# Substitutions in a minibinder against a PadR family regulator

The target is a PadR family transcriptional regulator from Actinomycetes.

Target sequence: MPSLSASAYVVLGLLDQAGPATPYALDREIQQSVGHFWDFPRSQIYAEAARLVRRGLVTEEREETGRRRRTLALTREGRDTLAAWLTAPPQGATDVRDEGLLRLYFQREGGSGGAEGAEGSEPGGELGGSEVAGVRRLAEAQMAAHRRKLAEYEAILAEVPEPSSASDPSGARFGVPQAAALASGLRFEELAVAFWAEIAEGGAGVVDPRLRGR

Starting binder: SDLDEDLDFEKLIRENPLFRIVARVGERNIKRAKGSRKKVERYAARLLKILLKGGIDGKIGVAFLYQTFKQADPKNAELYKEILEKTNEELNQ

Backbone model:
């Protein structure tokens, strides 16, 4: 009956890459890899694993010695399910929720307080210059946030192996697909930084696409 | 002055993904460097530049990386302090 969630496929994919693993090991792997671009609440791992076991896509074996740890492993049906999912096209374009953009969209265009008379805002009032500075303050905050995220991706890039040296046969866990996913994050954050930096310096009007080319 | 007197290293790692990732990378880098000054200089420059790009103050970045490197290899702490302070000075030109 119900189709698997995308998070279930994350569990299948990681077990395929790493082989048998405990739920704890999966959580650590998520935090260091796919968790940077896929929101996966930590409590969800155990629930997804249980569902996958009930469906026969994953086995669970308990250690008899020690703390009774649970080791998860793919079944043949689990591998087949993952393979089918990887060949099926996603249903559509990425759906993005961007609060910075939402706040920008509803900004007033600095006309409050009058065009020529805005200088007259009195210090004792709640009006001050905050309306004029609001868009630039938003842009500065967004630029800083995206610079932080870009730096996170650059730190991840610094962690991964160099592309093939002649004697490095072991790039199994970080190959071209993983590098491409990282590149997507880097490019997105570079674009966001550049966009908000322009607004921080010159106001929202400098990015107006109706003025492009003219 | 003191690289770690005003820095809550554990809180930074707990609360900030950038610091958490940089600490992990720095530990690995130092273990691979095995005390090589040349390698440490390269790693320090790269990681400090990443922190500066992320908006971290240079003094904080130096203090954080010093703690990271010292925890990974305490016996070379003086080397790490010298390199990080020099690297920060060079990047502030």
């Amino acid at each position: 009956m119900p189709s698997l969630s995308a998070s279930a496929y994350v569990v299948l994919g990681l077990l395929d890459q790493a082989g048998p693993a405990t739920p704890y090991a999966l959580d650590r792997e998520i935090q260091q890899s796919v968790g940077h671009f896929w929101d996966f609440p930590r409590s969800q791992i155990y629930a997804e694993a249980a569902r996958l076991v009930r469906r026969g896509l994953v086995t669970e074996e308990r250690e008899e010695t020690g703390r009774r740890r649970r080791t998860l492993a793919l079944t043949r049906e689990g591998r087949d399910t993952l393979a089918a999912w990887l060949t099926a096209p996603p249903q559509g374009a990425t759906d993005v929720r961007d609060e910075g953009l939402l706040r920008l969209y509803f900004q007033r265009e600095g006309g409050s307080g009058g065009a020529e008379g805005a200088e007259g805002s009195e210090p004792g009032g709640e009006l001050g210059g905050s309306e004029v500075a609001g868009v630039r303050r938003l842009a500065e905050a967004q630029m800083a946030a995206h610079r932080r995220k870009l730096a996170e991706y650059e730190a991840i890039l610094a962690e991964v192996p160099e592309p093939s040296s002649a004697s490095d046969p072991s790039g199994a866990r970080f190959g071209v697909p993983q590098a491409a996913a990282l590149a997507s994050g880097l490019r997105f954050e570079e674009l966001a930084v550049a966009f908000w930096a322009e607004i921080a310096e010159g106001g929202a009007g400098v990015v107006d696409p109706r003025l492009r080319g003219r | 002055s003191d690289l770690d007197e005003d820095l809550d290293f554990e809180k930074l790692i707990r609360e900030n993904p950038l610091f958490r990732i940089v600490a992990r990378v720095g530990e690995r880098n130092i273990k691979r460097a095995k005390g090589s000054r040349k390698k440490v200089e390269r790693y320090a420059a790269r990681l400090l530049k990443i922190l500066l790009k992320g908006g971290i103050d240079g003094k904080i970045g130096v203090a954080f990386l010093y703690q990271t490197f010292k925890q990974a290899d305490p016996k070379n702490a003086e080397l790490y302090k010298e390199i990080l302070e020099k690297t920060n000075e060079e990047l502030n030109q």

All structures and outcomes here are computed, and none rests on a laboratory measurement.

## The binder face around target A158 and E159

Round 1 makes V25A in binder helix 3, and predicted affinity rises sharply. Alanine touches target A158 and E159, as valine did. Binder N29 and R32 gain hydrogen bonds to the backbones of those two residues, respectively, and binder R24 comes against E159, although P17 loses target E152 and L18 loses target R148. The smaller side chain probably lets the helix settle closer here. This design becomes the running best.

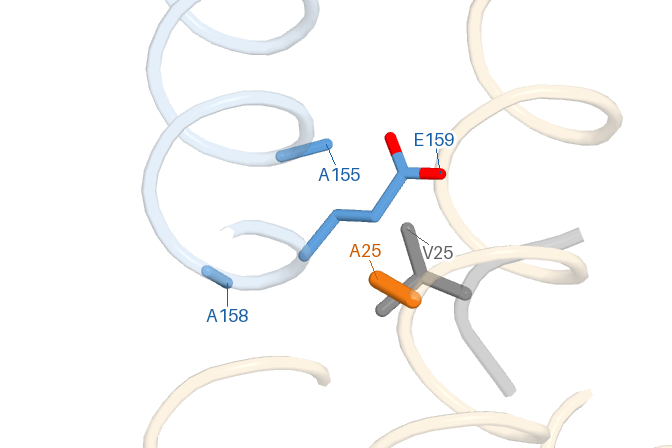
V25A beside target A155, A158 and E159, with the old side chain gray, the new one orange and target residues blue. Throughout, dashed lines are the polar contacts of just the one model drawn; some don't hold up in repeat predictions, and the text doesn't count them.

Round 2 combines I21V and R46H, and the variant underperforms the running best in silico by a wide margin. Binder I21 lay against target H36, E152, A155 and I156, while R46, in helix 4, met target A158. Both replacements are shorter and might lose those contacts, but the variant cannot be placed reliably on the target. Neither is kept.

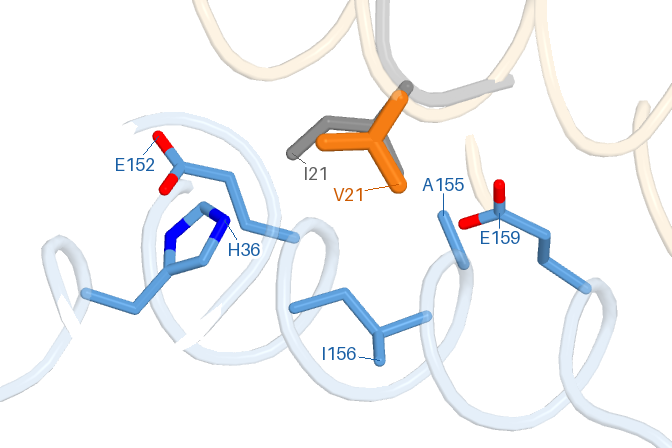
I21V with target H36, E152, A155, I156 and E159.

With R28L and Q71K, round 3 is predicted to bind more weakly. Leucine preserves binder R28's contact with target E159 but cannot form its salt bridge to target D168. That loss is a plausible cause, though Q71K may contribute despite making no steady target contact. Both are dropped.

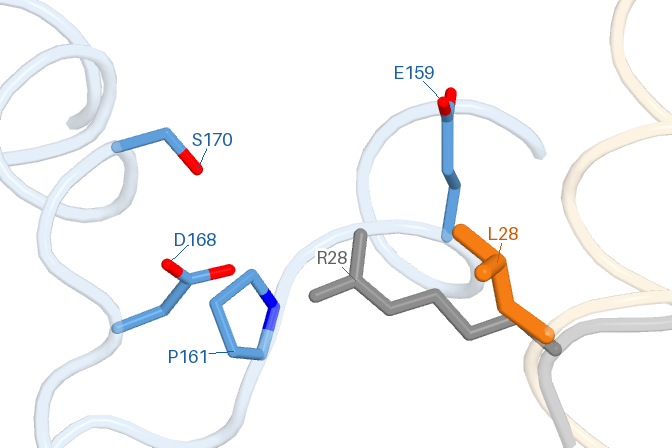
R28L with target E159, P161, D168 and S170.

Round 4 tests R46F alone, and predicted affinity falls steeply. No dependable bound arrangement emerges. Binder R46 rested against target A158, and a rigid ring may fit there less well than arginine's flexible, charged chain. Arginine stays.

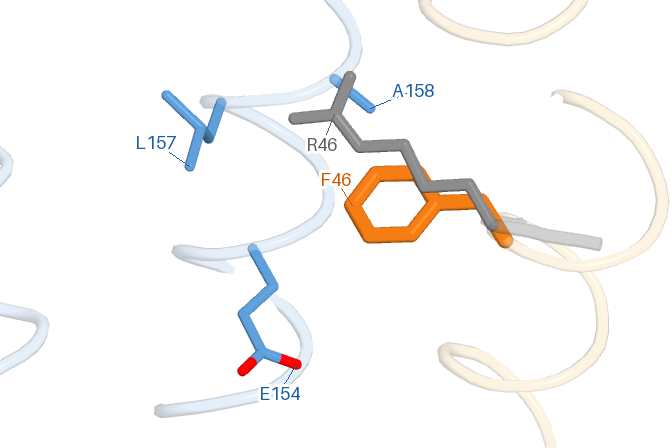
R46F with target E154, L157 and A158.

In round 5, F9Y and N29R make the modelled interaction weaker. Binder R29 keeps the hydrogen bond to target A158's backbone and adds one to V160's, and binder L18 regains target R148. However, binder R32 loses its bond to target E159's backbone, so the neighboring arginines may compete. Position 9 has no steady target contact, and its share of the effect is unknown. The running best is unchanged.

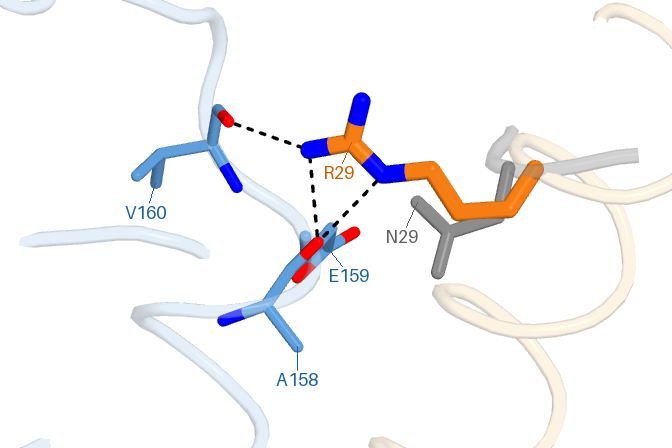
N29R with target A158, E159 and V160.

## Helices 3 and 4 along target R147 to E159

Round 6 pairs I21L with G54Y, and predicted affinity is much lower. Binder L21 retains target E152 and I156 but loses H36 and A155. In helix 4, tyrosine leans on target R148 and A151, which glycine only grazed. Altered branching at 21 or added bulk at 54 could disturb the fit, and both are discarded.

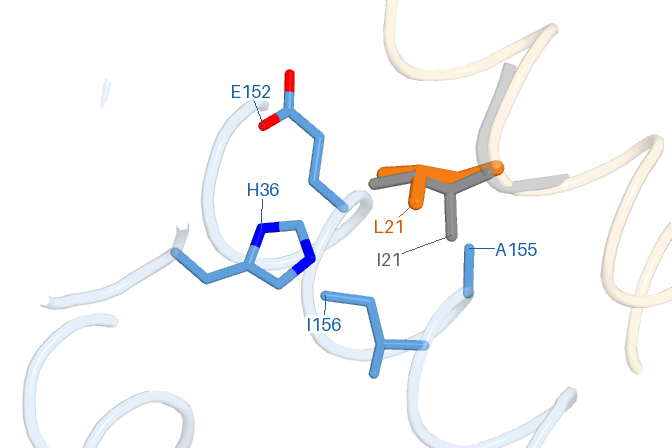
I21L with target H36, E152, A155 and I156.

Round 7 introduces I21T and A25Y, and the design is predicted to bind far more weakly. Its position on the target is uncertain. Tyrosine plausibly crowds target A158 and E159, where even valine was less favorable than alanine, but threonine's effect near target H36 and I156 cannot be separated from this. Neither carries forward.

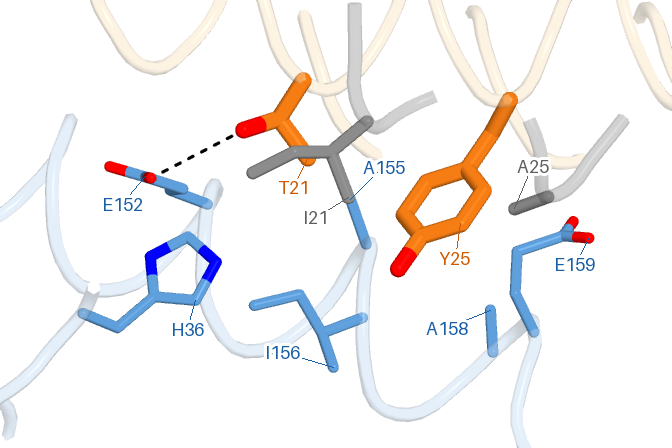
I21T and A25Y with target H36, E152, A155, I156, A158 and E159.

L18I and A25L, in round 8, underperform heavily in silico. Again there is no trustworthy complex to inspect. Isoleucine moves the branch point of a side chain that touched target A151 and E152, while leucine adds bulk facing target A158 and E159. The running best stands.

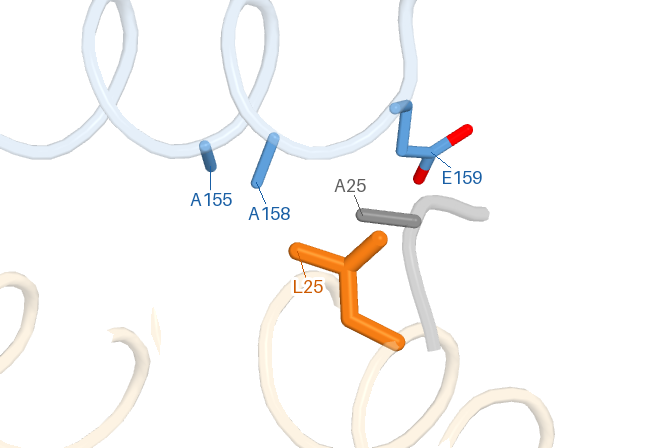
A25L with target A155, A158 and E159.

Round 9 makes L47W and K53L in helix 4, and the modelled interaction gets much weaker. Tryptophan reaches target A155 and A158, where leucine only brushed A158. Binder L53 gives up lysine's salt bridge to target E154, while touching L150, A151 and E154 and forming a backbone hydrogen bond with R147. In helix 3, P17 regains target E152, but R24 loses a contact with E159, and A25 and N29 both lose A158. The large ring may wedge helix 3 away, although the pair does not isolate it. Both are set aside.

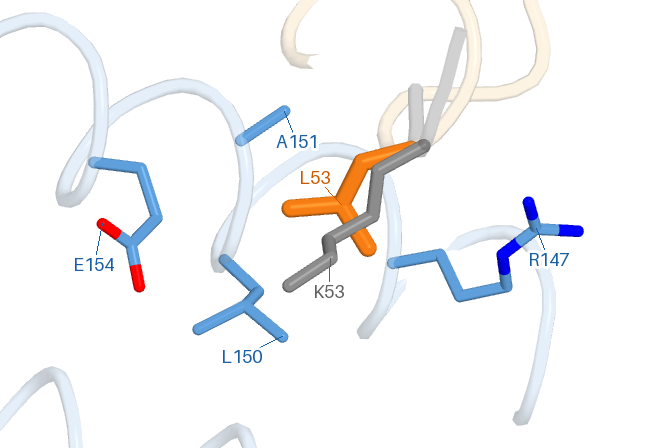
K53L with target R147, L150, A151 and E154.

Round 10 applies A25V and E85K, and predicted affinity drops substantially. Valine still touches target A158 and E159, but the hydrogen bonds from binder N29 and R32 disappear, as does binder K53's contact with target L150. This largely mirrors round 1 and points to valine, since position 85 has no steady target contact. Neither is retained.

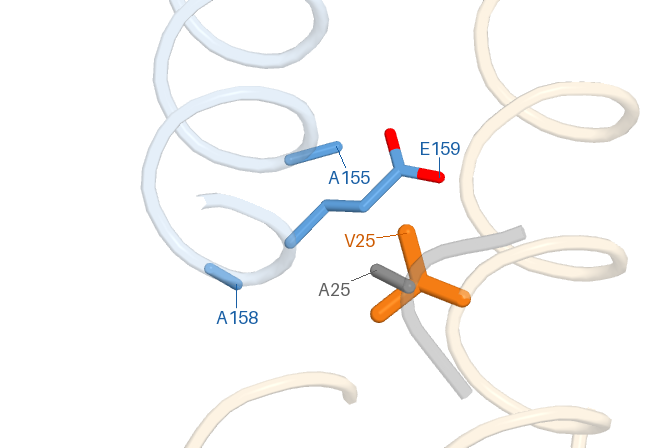
A25V with target A155, A158 and E159.

After R28Q and R46I in round 11, predicted affinity is far lower. The binder has no well-defined placement. Glutamine cannot supply R28's salt bridge to target D168, and isoleucine shortens the side chain facing target A158, so either could be responsible. Both arginines remain.

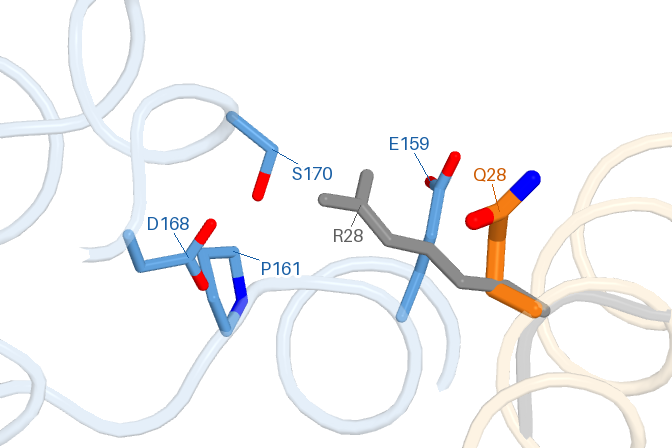
R28Q with target E159, P161, D168 and S170.

## The surface spanning target Q32, H36 and R147 to E159

Round 12 combines I21N and K53L, and the design is predicted to bind more tightly. Binder N21 trades isoleucine's packing for hydrogen bonds to target H36 and the backbone of E152. Binder L53 exchanges the E154 salt bridge for nonpolar contact with target R147, L150 and A151. Binder R24 gains a hydrogen bond to target Q32, while P17 and L18 recover E152 and R148, respectively. Asparagine's amide seems well matched to its polar neighbors, but neither substitution can be credited alone. K53L's presence here also suggests that L47W was the larger liability in round 9. Both substitutions enter the running best.

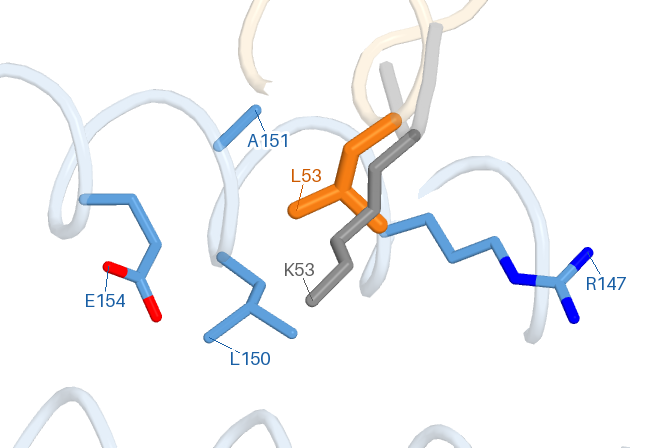
K53L with target R147, L150, A151 and E154.

Round 13 tries R24E and L47F, and predicted affinity falls a long way. Binder E24 still bonds to target Q32, but the salt bridge to target E159 gives way to two negative charges close together. This repulsion probably outweighs removing arginine from near target R173. Phenylalanine presses on target A158 and binder R32 loses target P161, so bulk at 47 may also contribute. Both are dropped.

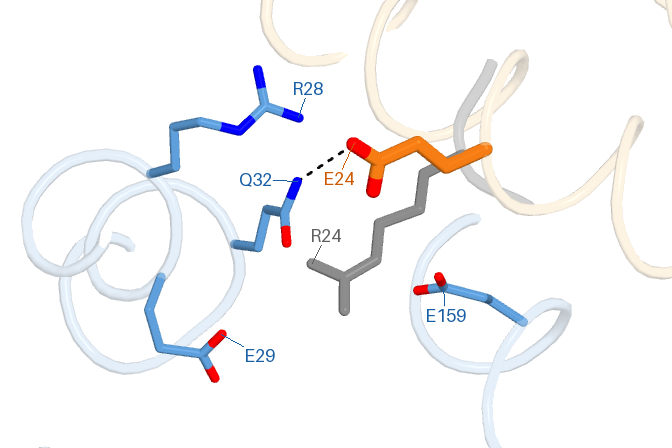
R24E with target R28, E29, Q32 and E159.

Round 14 makes A25L on its own, and the modelled interaction becomes far weaker. No reliable complex is obtained. Leucine alone is therefore enough to cause a large predicted loss, supporting the inference that target A158 and E159 leave little room. Alanine stays.

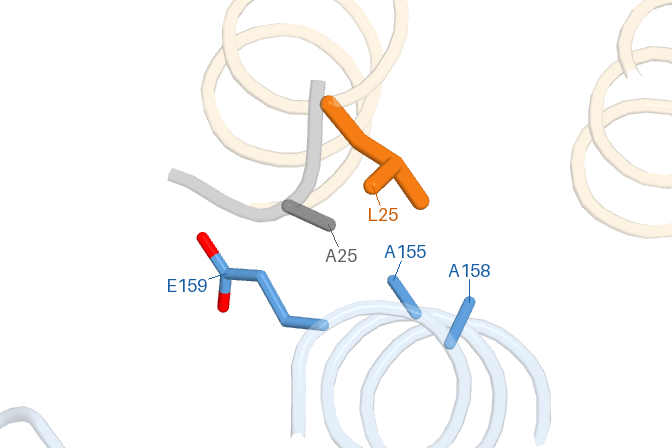
A25L with target A155, A158 and E159.

R24E and I50M, in round 15, greatly underperform the running best in silico. The binding arrangement is unresolved. Glutamate again removes the positive partner for target E159, while flexible methionine replaces a compact side chain seated against target A151, E154 and A155. Their separate effects are unknown, and neither is adopted.

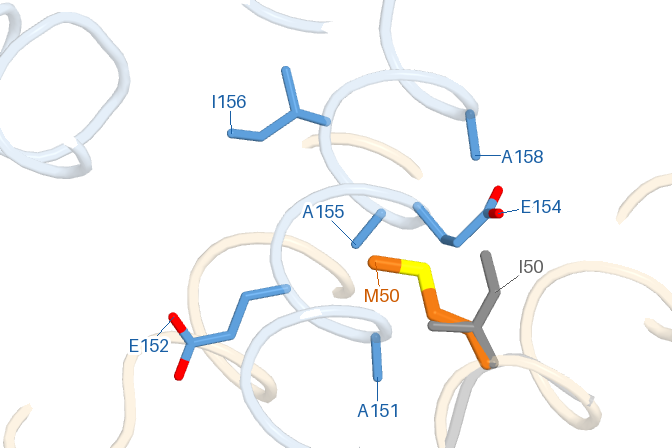
I50M, with the variant laid onto the earlier design's pose, beside target A151, E152, E154, A155, I156 and A158.

Round 16 pairs L18A with R28L, and predicted affinity is much lower. Binder A18 keeps target A151 but no longer reaches R148 or E152. Binder L28 only skims target E159, with which R28 forms a salt bridge in the running best. Binder N21 gains contact with target A155 but loses its bond to E152's backbone, and R24 loses packing against Q32. Both substitutions plausibly loosen helix 3, and both are discarded.

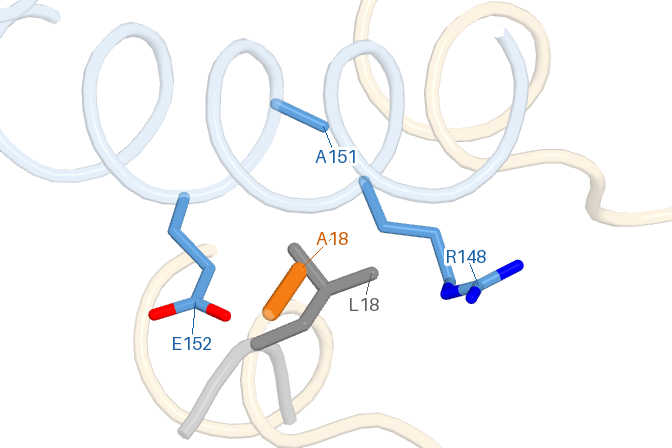
L18A with target R148, A151 and E152.

## The complete interface

The best design overall comes from round 12 and carries I21N, V25A and K53L. It is predicted to bind far more tightly than the starting binder, with a confidently modelled interface.

Final binder: SDLDEDLDFEKLIRENPLFRNVARAGERNIKRAKGSRKKVERYAARLLKILLLGGIDGKIGVAFLYQTFKQADPKNAELYKEILEKTNEELNQ

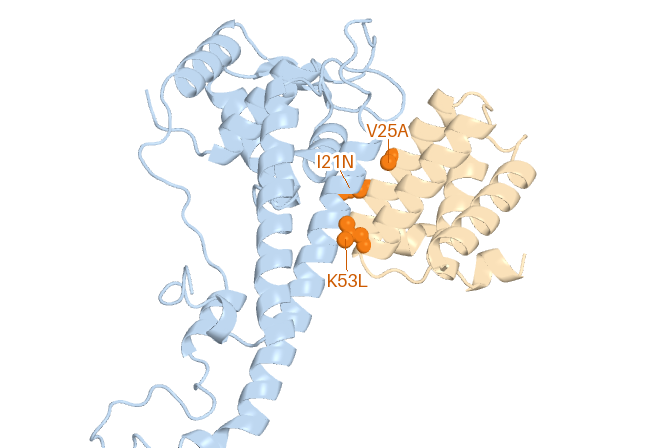
The final complex, with the target pale blue, the binder pale orange and side chains that differ from the start as orange spheres.

The predictions favor a binder whose helices 3 and 4 lie closely along target R147 to P161. The clearest preference is for alanine at binder position 25, which appears to let N29 and R32 bond to the target backbone at A158 and E159. Arginine is favored at 46, beside target A158, and probably at 24 and 28, where it complements target E159.

Binder P17, L18 and I50 provide nonpolar packing along target R148 to A155. Asparagine at 21, bonding to target H36 and E152, and leucine at 53, against target L150 and its neighbors, are favored as a pair.

The predictions argue against the larger side chains tried at 25 and phenylalanine at 46. With less certainty, because these came in pairs, they also disfavor glutamate at 24, neutral residues at 28, arginine at 29, alanine at 18 and aromatic bulk at 47 or 54.